Engineer: The target is fructose 1,6-bisphosphatase from Lactobacillaceae, and the site spans several helices, a strand and nearby loops.

The target sequence is: MKPTEKDVLNDITTWILSANKYVHEHLNSINDIRSKSGEYDLVTSIDDAVEQMLDKNISDKYPESLIIGEEKKEKDYSQINNGLVFFVDPIDGTLNLVKKHDCFAIMIGVYYDGEPLCAGIMDVMNNELYWGGMETGVYCNDTKLNPAVDLPLREGLVGVSWRQFLKNAFEEIRIAKNSAGIRVMGSAGLEFVEVITGKHIAYLASLNPWDIAAGNVLVQALGYRISSVNGNSINLAKVNHIMVANPQTYRDIRKIQAY

The starting minibinder, of 83 residues, is: GYIEAELDPDGRILAVKAVVYIPGREIHRFEIDQVLYSPDPEKIKRIYELYLEAKKEFERLGDNVTLDIAVKYLRKILEEEER

Computed backbone of the complex, before any changes:
Amino acid sequence: MKPTEKDVLNDITTWILSANKYVHEHLNSINDIRSKSGEYDLVTSIDDAVEQMLDKNISDKYPESLIIGEEKKEKDYSQINNGLVFFVDPIDGTLNLVKKHDCFAIMIGVYYDGEPLCAGIMDVMNNELYWGGMETGVYCNDTKLNPAVDLPLREGLVGVSWRQFLKNAFEEIRIAKNSAGIRVMGSAGLEFVEVITGKHIAYLASLNPWDIAAGNVLVQALGYRISSVNGNSINLAKVNHIMVANPQTYRDIRKIQAY
Amino acid sequence: GYIEAELDPDGRILAVKAVVYIPGREIHRFEIDQVLYSPDPEKIKRIYELYLEAKKEFERLGDNVTLDIAVKYLRKILEEEER
Repeated sequence: MKPTEKDVLNDITTWILSANKYVHEHLNSINDIRSKSGEYDLVTSIDDAVEQMLDKNISDKYPESLIIGEEKKEKDYSQINNGLVFFVDPIDGTLNLVKKHDCFAIMIGVYYDGEPLCAGIMDVMNNELYWGGMETGVYCNDTKLNPAVDLPLREGLVGVSWRQFLKNAFEEIRIAKNSAGIRVMGSAGLEFVEVITGKHIAYLASLNPWDIAAGNVLVQALGYRISSVNGNSINLAKVNHIMVANPQTYRDIRKIQAY
Repeated sequence: GYIEAELDPDGRILAVKAVVYIPGREIHRFEIDQVLYSPDPEKIKRIYELYLEAKKEFERLGDNVTLDIAVKYLRKILEEEER
């Protein structure tokens, strides 16, 4: 049976706020900086704890649901189009957390039968929860958001992931030259927030499903455009090279890529 | 424009930032993350040497650093990191 957007939203916002409190209480206790796959992969004890908290809350309330998460050992993509699916990124931007104690996010994206349902992105250090769904719209904390002004590419900043940008497989350098400039934030969640709030007019990155899922819901609820860089729909069973932008900027980028 | 690196206490490169700008303002900013993932000290040394090469060229060119020049040098660092 399909859960209501309102009920799931109430659950995930409650859970994200609880995880946010945990992070603030334990920020100075980061003690497991060494990675699971090498010195680069900065998995912290906070990451593990937040994932465990969110997974338990989801499993207790929705025992038949599927959870896809960054820290889970096994990821069963075969069932992502059936029933309730939670995509969880417990700490997006772990390097920023470790090095800056800032610029990182907690994210949950929720889908039913493969369709967007609702999501939340917490900007942890600013205590700003961006949340909503296709029927509810999008809020920052208690304030309902409107879409930003629909600016052309030339007038705004473009968020990028640096690896995808340097490889330039999808005209990213030409896109940058036709913009007001590029920025790299190191957090997919906060790059989505920059687009949601209109501080950036676009975001281009190569991202895992748990990095995309929440932002994908929120930007669609606001009427922004999101796709893979080649125009295809997002596939949450794999890594995507995404582009998200306000409508005019999206069209401008597509024209550059078609050239 | 300029390039700078963040180092850990052991002198390993943790991040490289490159800024390309029109004089008087910053237009483009990048940060290379996950640069120091290898236990191989020779790889870290090679990355640091590539950073120094880039830094020397950015200092030589100053305001004449373009996005294309910055990408050229940053791409070398990426390629070594991915080896």

How do they meet?

Analyst: All structures and binding effects here are computed, not measured. The binder's third strand runs alongside target Ile182, while its second helix covers target Trp162, Phe165 and Leu166 and forms salt bridges around them.

Engineer: How would you describe the impact of H28P/Y37P on binding?

Analyst: Strongly negative, the predictions say. Binder His28, in a loop, rests against target Ala176, Gly181 and Ile182 and hydrogen-bonds to the Ile182 backbone. Binder Tyr37, in the third strand, grazes target Glu39. The mutant has no reliable pose. Proline can disrupt strands, but this pair cannot tell us which replacement is responsible.

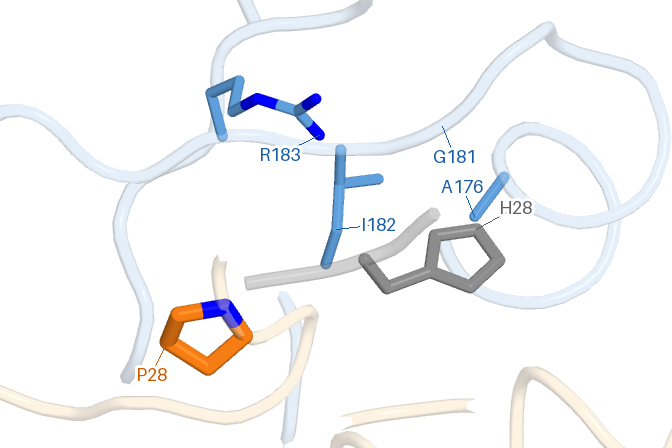
H28P is overlaid on the earlier pose, old side chain gray and new orange, with target Ala176, Gly181, Ile182 and Arg183 in blue. Here and below, any dashes link polar atoms that lie close in one sampled model; only those that persist from model to model count as bonds in the text.

Engineer: Is H28W/V35L predicted to strengthen or weaken binding?

Analyst: Neither; predicted binding stays about the same, and the start remains the running best. Binder Trp28 keeps histidine's packing without its hydrogen bond, and binder position 35 brushes target Tyr40 either way. Binder Arg29 loses its backbone bond to target Ile182, while binder Arg25 gains a bond to the target's Ser179 backbone.

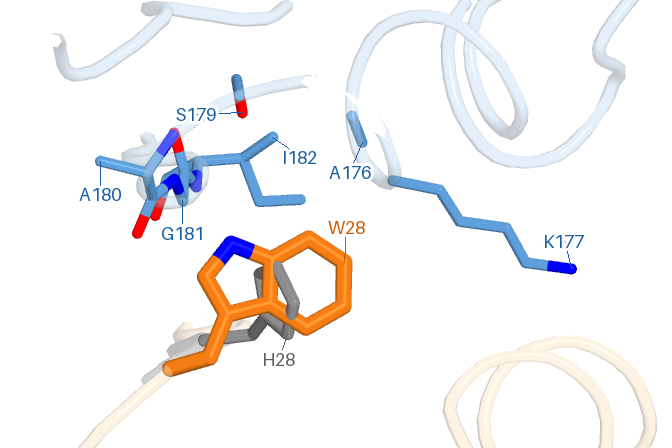
H28W appears in the new pose near target Ala176, Gly181 and Ile182.

Engineer: Should I expect Q34K to leave binding intact, or change it?

Analyst: Expect a large change for the worse. Binder Gln34, in the third strand, lies against target Tyr40 and bonds to it through its own backbone. With lysine, no dependable pose emerges. Added positive charge may suit this basic site poorly.

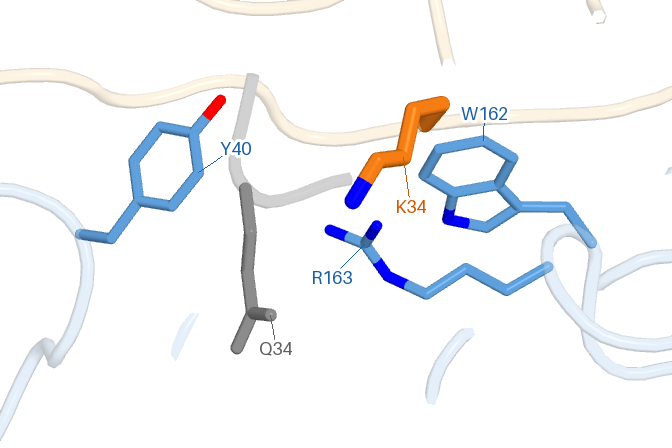
Q34K is overlaid on the earlier pose beside target Tyr40, Trp162 and Arg163.

Engineer: Before I put V71A/E82R on the order sheet, does it hurt binding?

Analyst: Yes, predicted binding suffers badly. In the binder's second helix, Val71 contacts target Leu166 and Ile173, and Glu82 pairs with target Arg163 and Lys167. The mutant's placement is uncertain. Lost packing, charge repulsion or both could be responsible.

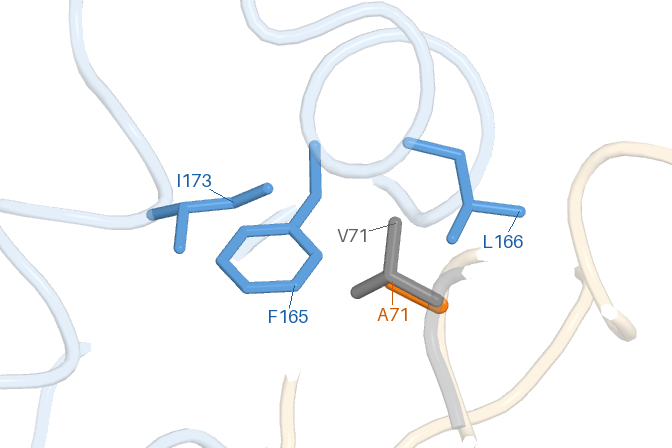
V71A is overlaid on the earlier pose with target Phe165, Leu166 and Ile173.

Engineer: My colleague thinks V71Y binds more poorly than the running best. Is that true?

Analyst: Yes, it is predicted to bind far more poorly, with no convincing pose. Tyrosine is probably too bulky for the space valine fills against target Leu166 and Ile173.

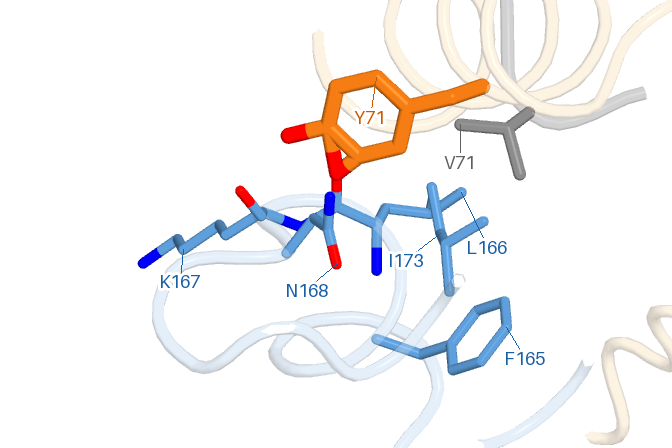
V71Y is shown with target Phe165, Leu166 and Ile173.

Engineer: What impact does R29W have?

Analyst: A negative one, by prediction. Binder Arg29, in the third strand, bonds backbone to backbone with target Ile182. Tryptophan could in principle do likewise, so that contact doesn't explain why the mutant lacks a settled pose.

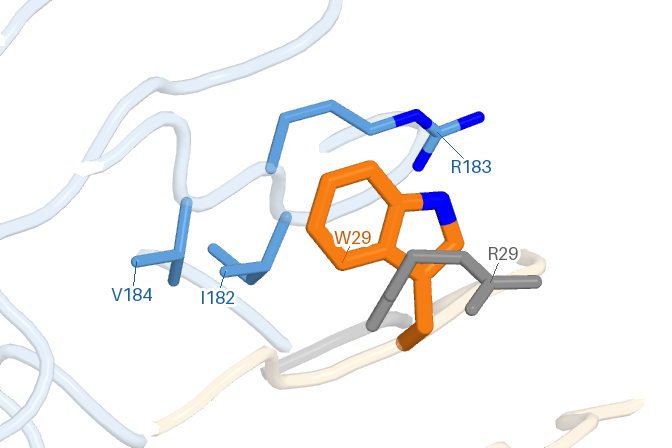
R29W is shown beside target Ile182, Arg183 and Val184.

Engineer: Does R29I/Y37P strengthen or weaken binding?

Analyst: It is predicted to weaken it greatly. Without a trustworthy pose, neither binder position 29's bond to target Ile182 nor position 37's light touch on target Glu39 can be followed. Proline lacks the backbone hydrogen used in strand pairing, making Y37P a suspect, though it is not isolated.

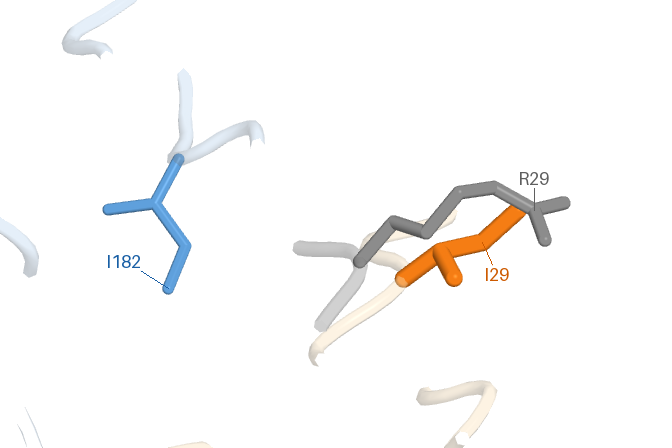
R29I is overlaid on the earlier pose next to target Ile182.

Engineer: Would F30V leave binding intact, or change it?

Analyst: The predicted change is for the worse. Binder Phe30 reaches from the third strand to target Phe165 and Ile182. The mutant cannot be placed reliably; valine may be too short to reach them.

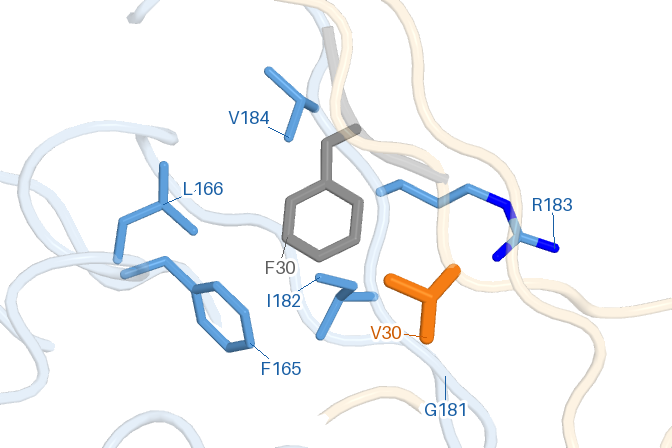
F30V is overlaid on the earlier pose near target Phe165 and Ile182.

Engineer: Before I order D68M, does it hurt binding?

Analyst: Yes, modelled binding drops sharply, leaving no clear pose. Binder Asp68, in the second helix, forms a salt bridge with target Lys177. Uncharged methionine cannot, which likely explains the drop.

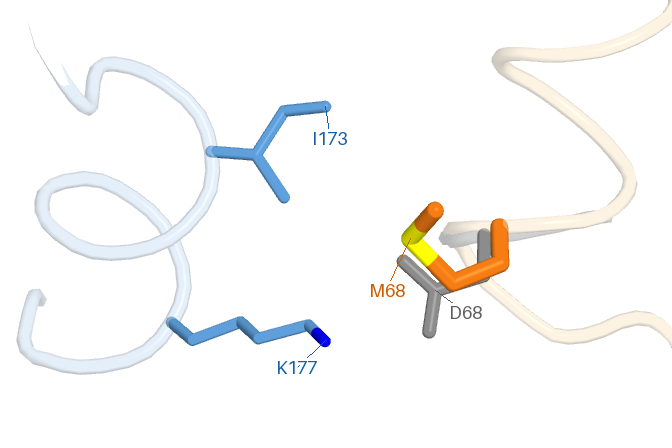
D68M is overlaid on the earlier pose with target Ile173 and Lys177.

Engineer: Is E26V/E82G weaker than the running best, as my colleague thinks?

Analyst: Yes, far weaker in the predictions, and its pose is unresolved. The binder's loop residue Glu26 only skims target Arg183, whereas binder Glu82 bridges to target Arg163 and Lys167. Losing those bridges seems the likelier cause, but the replacements come together.

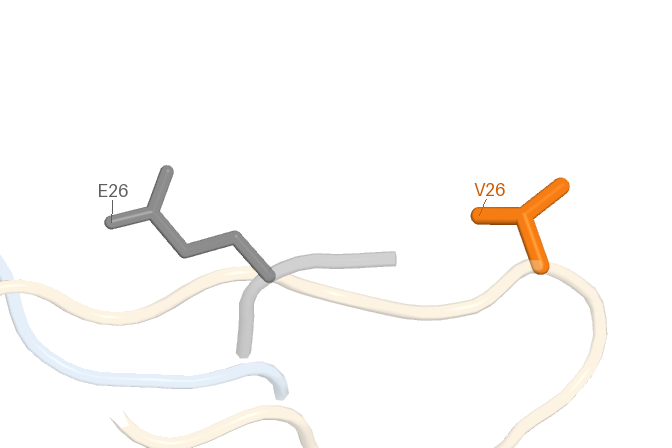
E26V is overlaid on the earlier pose, with no target residue near enough to draw.

Engineer: How would you describe the effect of F30G/D68N?

Analyst: Strongly negative, as computed, with no reliable pose. Glycine removes the binder ring that meets target Phe165 and Ile182, and asparagine removes the charge facing target Lys177. Either could contribute.

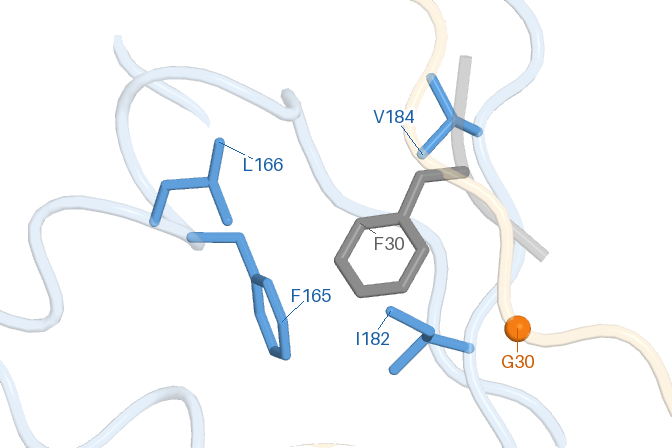
F30G is overlaid on the earlier pose near target Phe165, Leu166, Ile182 and Val184.

Engineer: Is H28P alone predicted to strengthen or weaken binding?

Analyst: It is predicted to strengthen it, and becomes the running best. Binder Pro28 gives up histidine's packing and hydrogen bond, only grazing target Ala180, Gly181 and Arg183. The pose shifts: binder Val16 reaches target Trp162, binder Arg29 bonds to the backbones of target Ala176 and Lys177, and binder Ile27 loses its bond to target Arg183. Proline may stiffen the loop favorably. This points to Y37P, alone or in combination, as the trouble in H28P/Y37P.

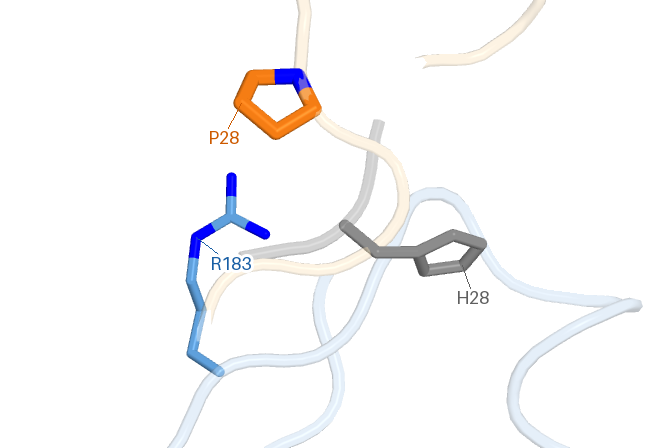
H28P appears in the new pose beside target Arg183.

Engineer: With Pro28 carried forward, should I expect L78Y to change binding?

Analyst: Expect a change for the worse. Like leucine at this helix position, tyrosine contacts target Trp162, Arg163, Leu166 and Lys167. However, binder Val71 loses target Leu166, and binder Glu82 loses its bridge to target Lys167. The larger ring may nudge the helix away.

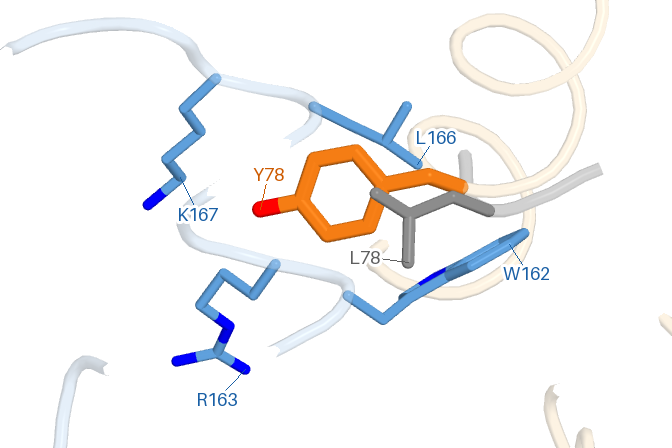
L78Y is shown among target Trp162, Arg163, Leu166 and Lys167.

Engineer: Before V71W/R75V goes on the order sheet, does it hurt?

Analyst: Yes, predicted binding suffers severely. Binder Val71 now nestles against target Phe165, Leu166 and Ile173, while binder Arg75, a helical turn along, touches that leucine and bonds to its backbone. No credible pose remains. Crowding would fit V71Y, but losing arginine may matter too.

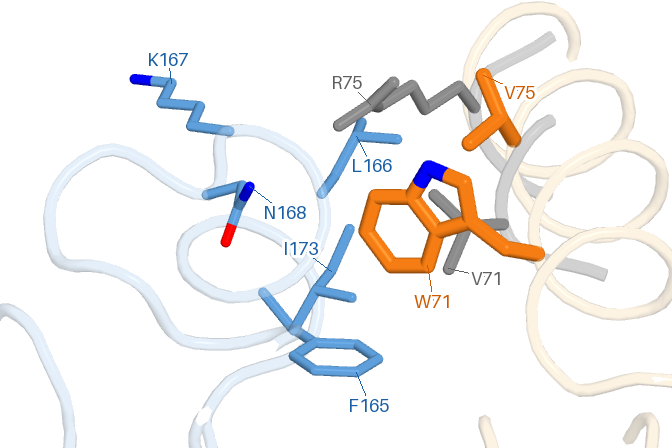
V71W/R75V is shown with target Phe165, Leu166 and Ile173.

Engineer: My colleague thinks R29I binds more poorly than the running best. Your opinion?

Analyst: No, it is predicted to bind far more strongly and becomes the running best. Binder Ile29 keeps the backbone bond to target Ile182 but sheds arginine's bonds to target Ala176, Lys177 and Ser179. Binder Glu6 and Asp8 gain salt bridges to target Lys99, while binder Val16 leaves target Trp162. Unlike tryptophan, isoleucine branches near the backbone, which may steady the strand. Suspicion in R29I/Y37P again falls on proline, although that mutant also lacks Pro28.

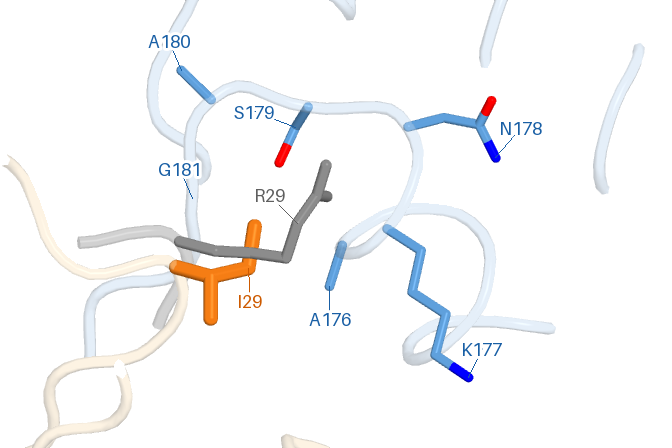
R29I is shown near target Ala176, Lys177 and Ser179.

Engineer: What is the impact of adding D8Q?

Analyst: Strongly negative, by prediction. In its loop, binder Gln8 still touches target Lys99, but a hydrogen bond replaces the salt bridge. Binder Glu6 and Ile77 lose packing against target Lys99 and Trp162 respectively, and binder Asp33 loses its backbone bond to target Val184. The charge may help seat the wider interface.

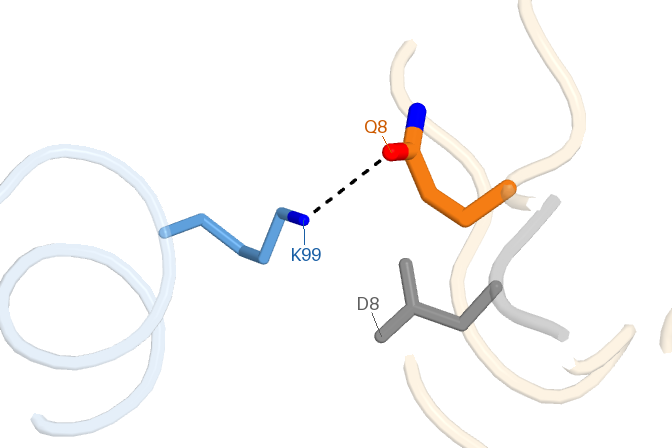
D8Q is shown beside target Lys99.

Engineer: Does I29V/F30L strengthen or weaken binding?

Analyst: It is predicted to strengthen it, and both replacements are kept. Binder Val29 retains the backbone bond to target Ile182, and binder Leu30 still meets target Phe165 and Ile182. Binder Ile13 gains contact with target Lys99, while binder Val71 loses target Leu166. These contacts don't clearly explain the gain, and neither replacement can take sole credit.

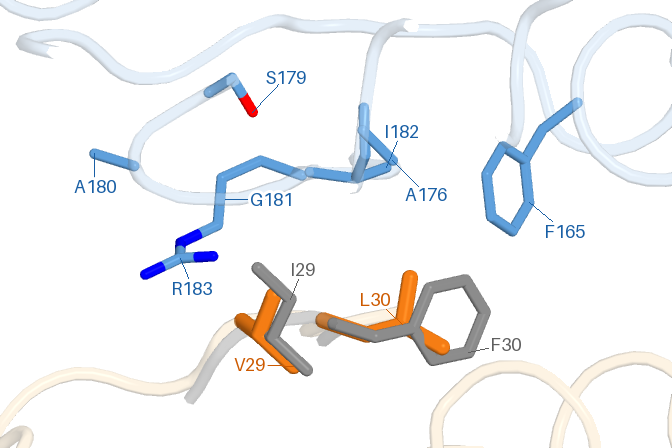
I29V/F30L is shown with target Phe165, Ile182 and Arg183.

Engineer: Which design is best overall?

Analyst: The one carrying H28P/R29V/F30L, predicted to bind far better than the start, with a confidently modelled interface: GYIEAELDPDGRILAVKAVVYIPGREIPVLEIDQVLYSPDPEKIKRIYELYLEAKKEFERLGDNVTLDIAVKYLRKILEEEER

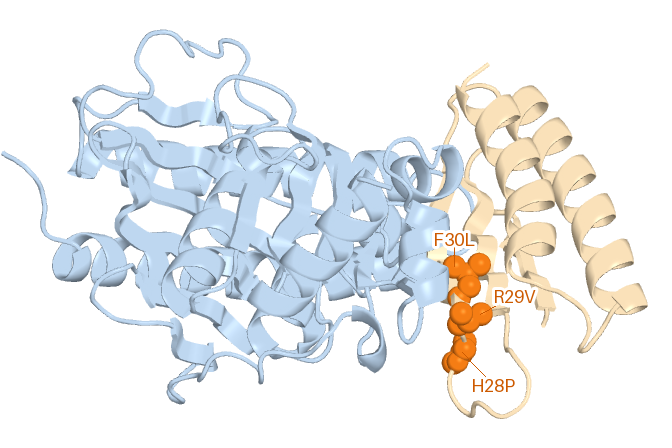
The final complex shows the target in pale blue and the binder in pale orange, with the H28P/R29V/F30L side chains as orange spheres.

Engineer: What does this target want from a binder?

Analyst: The predictions favor a strand whose backbone pairs with target Ile182 and Val184, through binder positions 29, 31 and 33. They prefer proline at binder position 28, isoleucine or valine at 29, and leucine or phenylalanine at 30. On the binder's helix, compact Val71 and aliphatic Leu78 suit the hydrophobic patch of target Trp162, Phe165, Leu166 and Ile173.

They also favor acids facing the target's basic residues: binder Glu6 and Asp8 near target Lys99, although only Glu6 bridges to it in the final model; binder Asp68 at target Lys177; and binder Glu82 at target Arg163 and Lys167.

In the binder, they argue against large aromatics at 29, 71 and 78, short side chains at 30, lysine at 34 and neutralizing 8 or 68. On evidence from paired replacements only, they also disfavor proline at 37 and losing the acid at 82.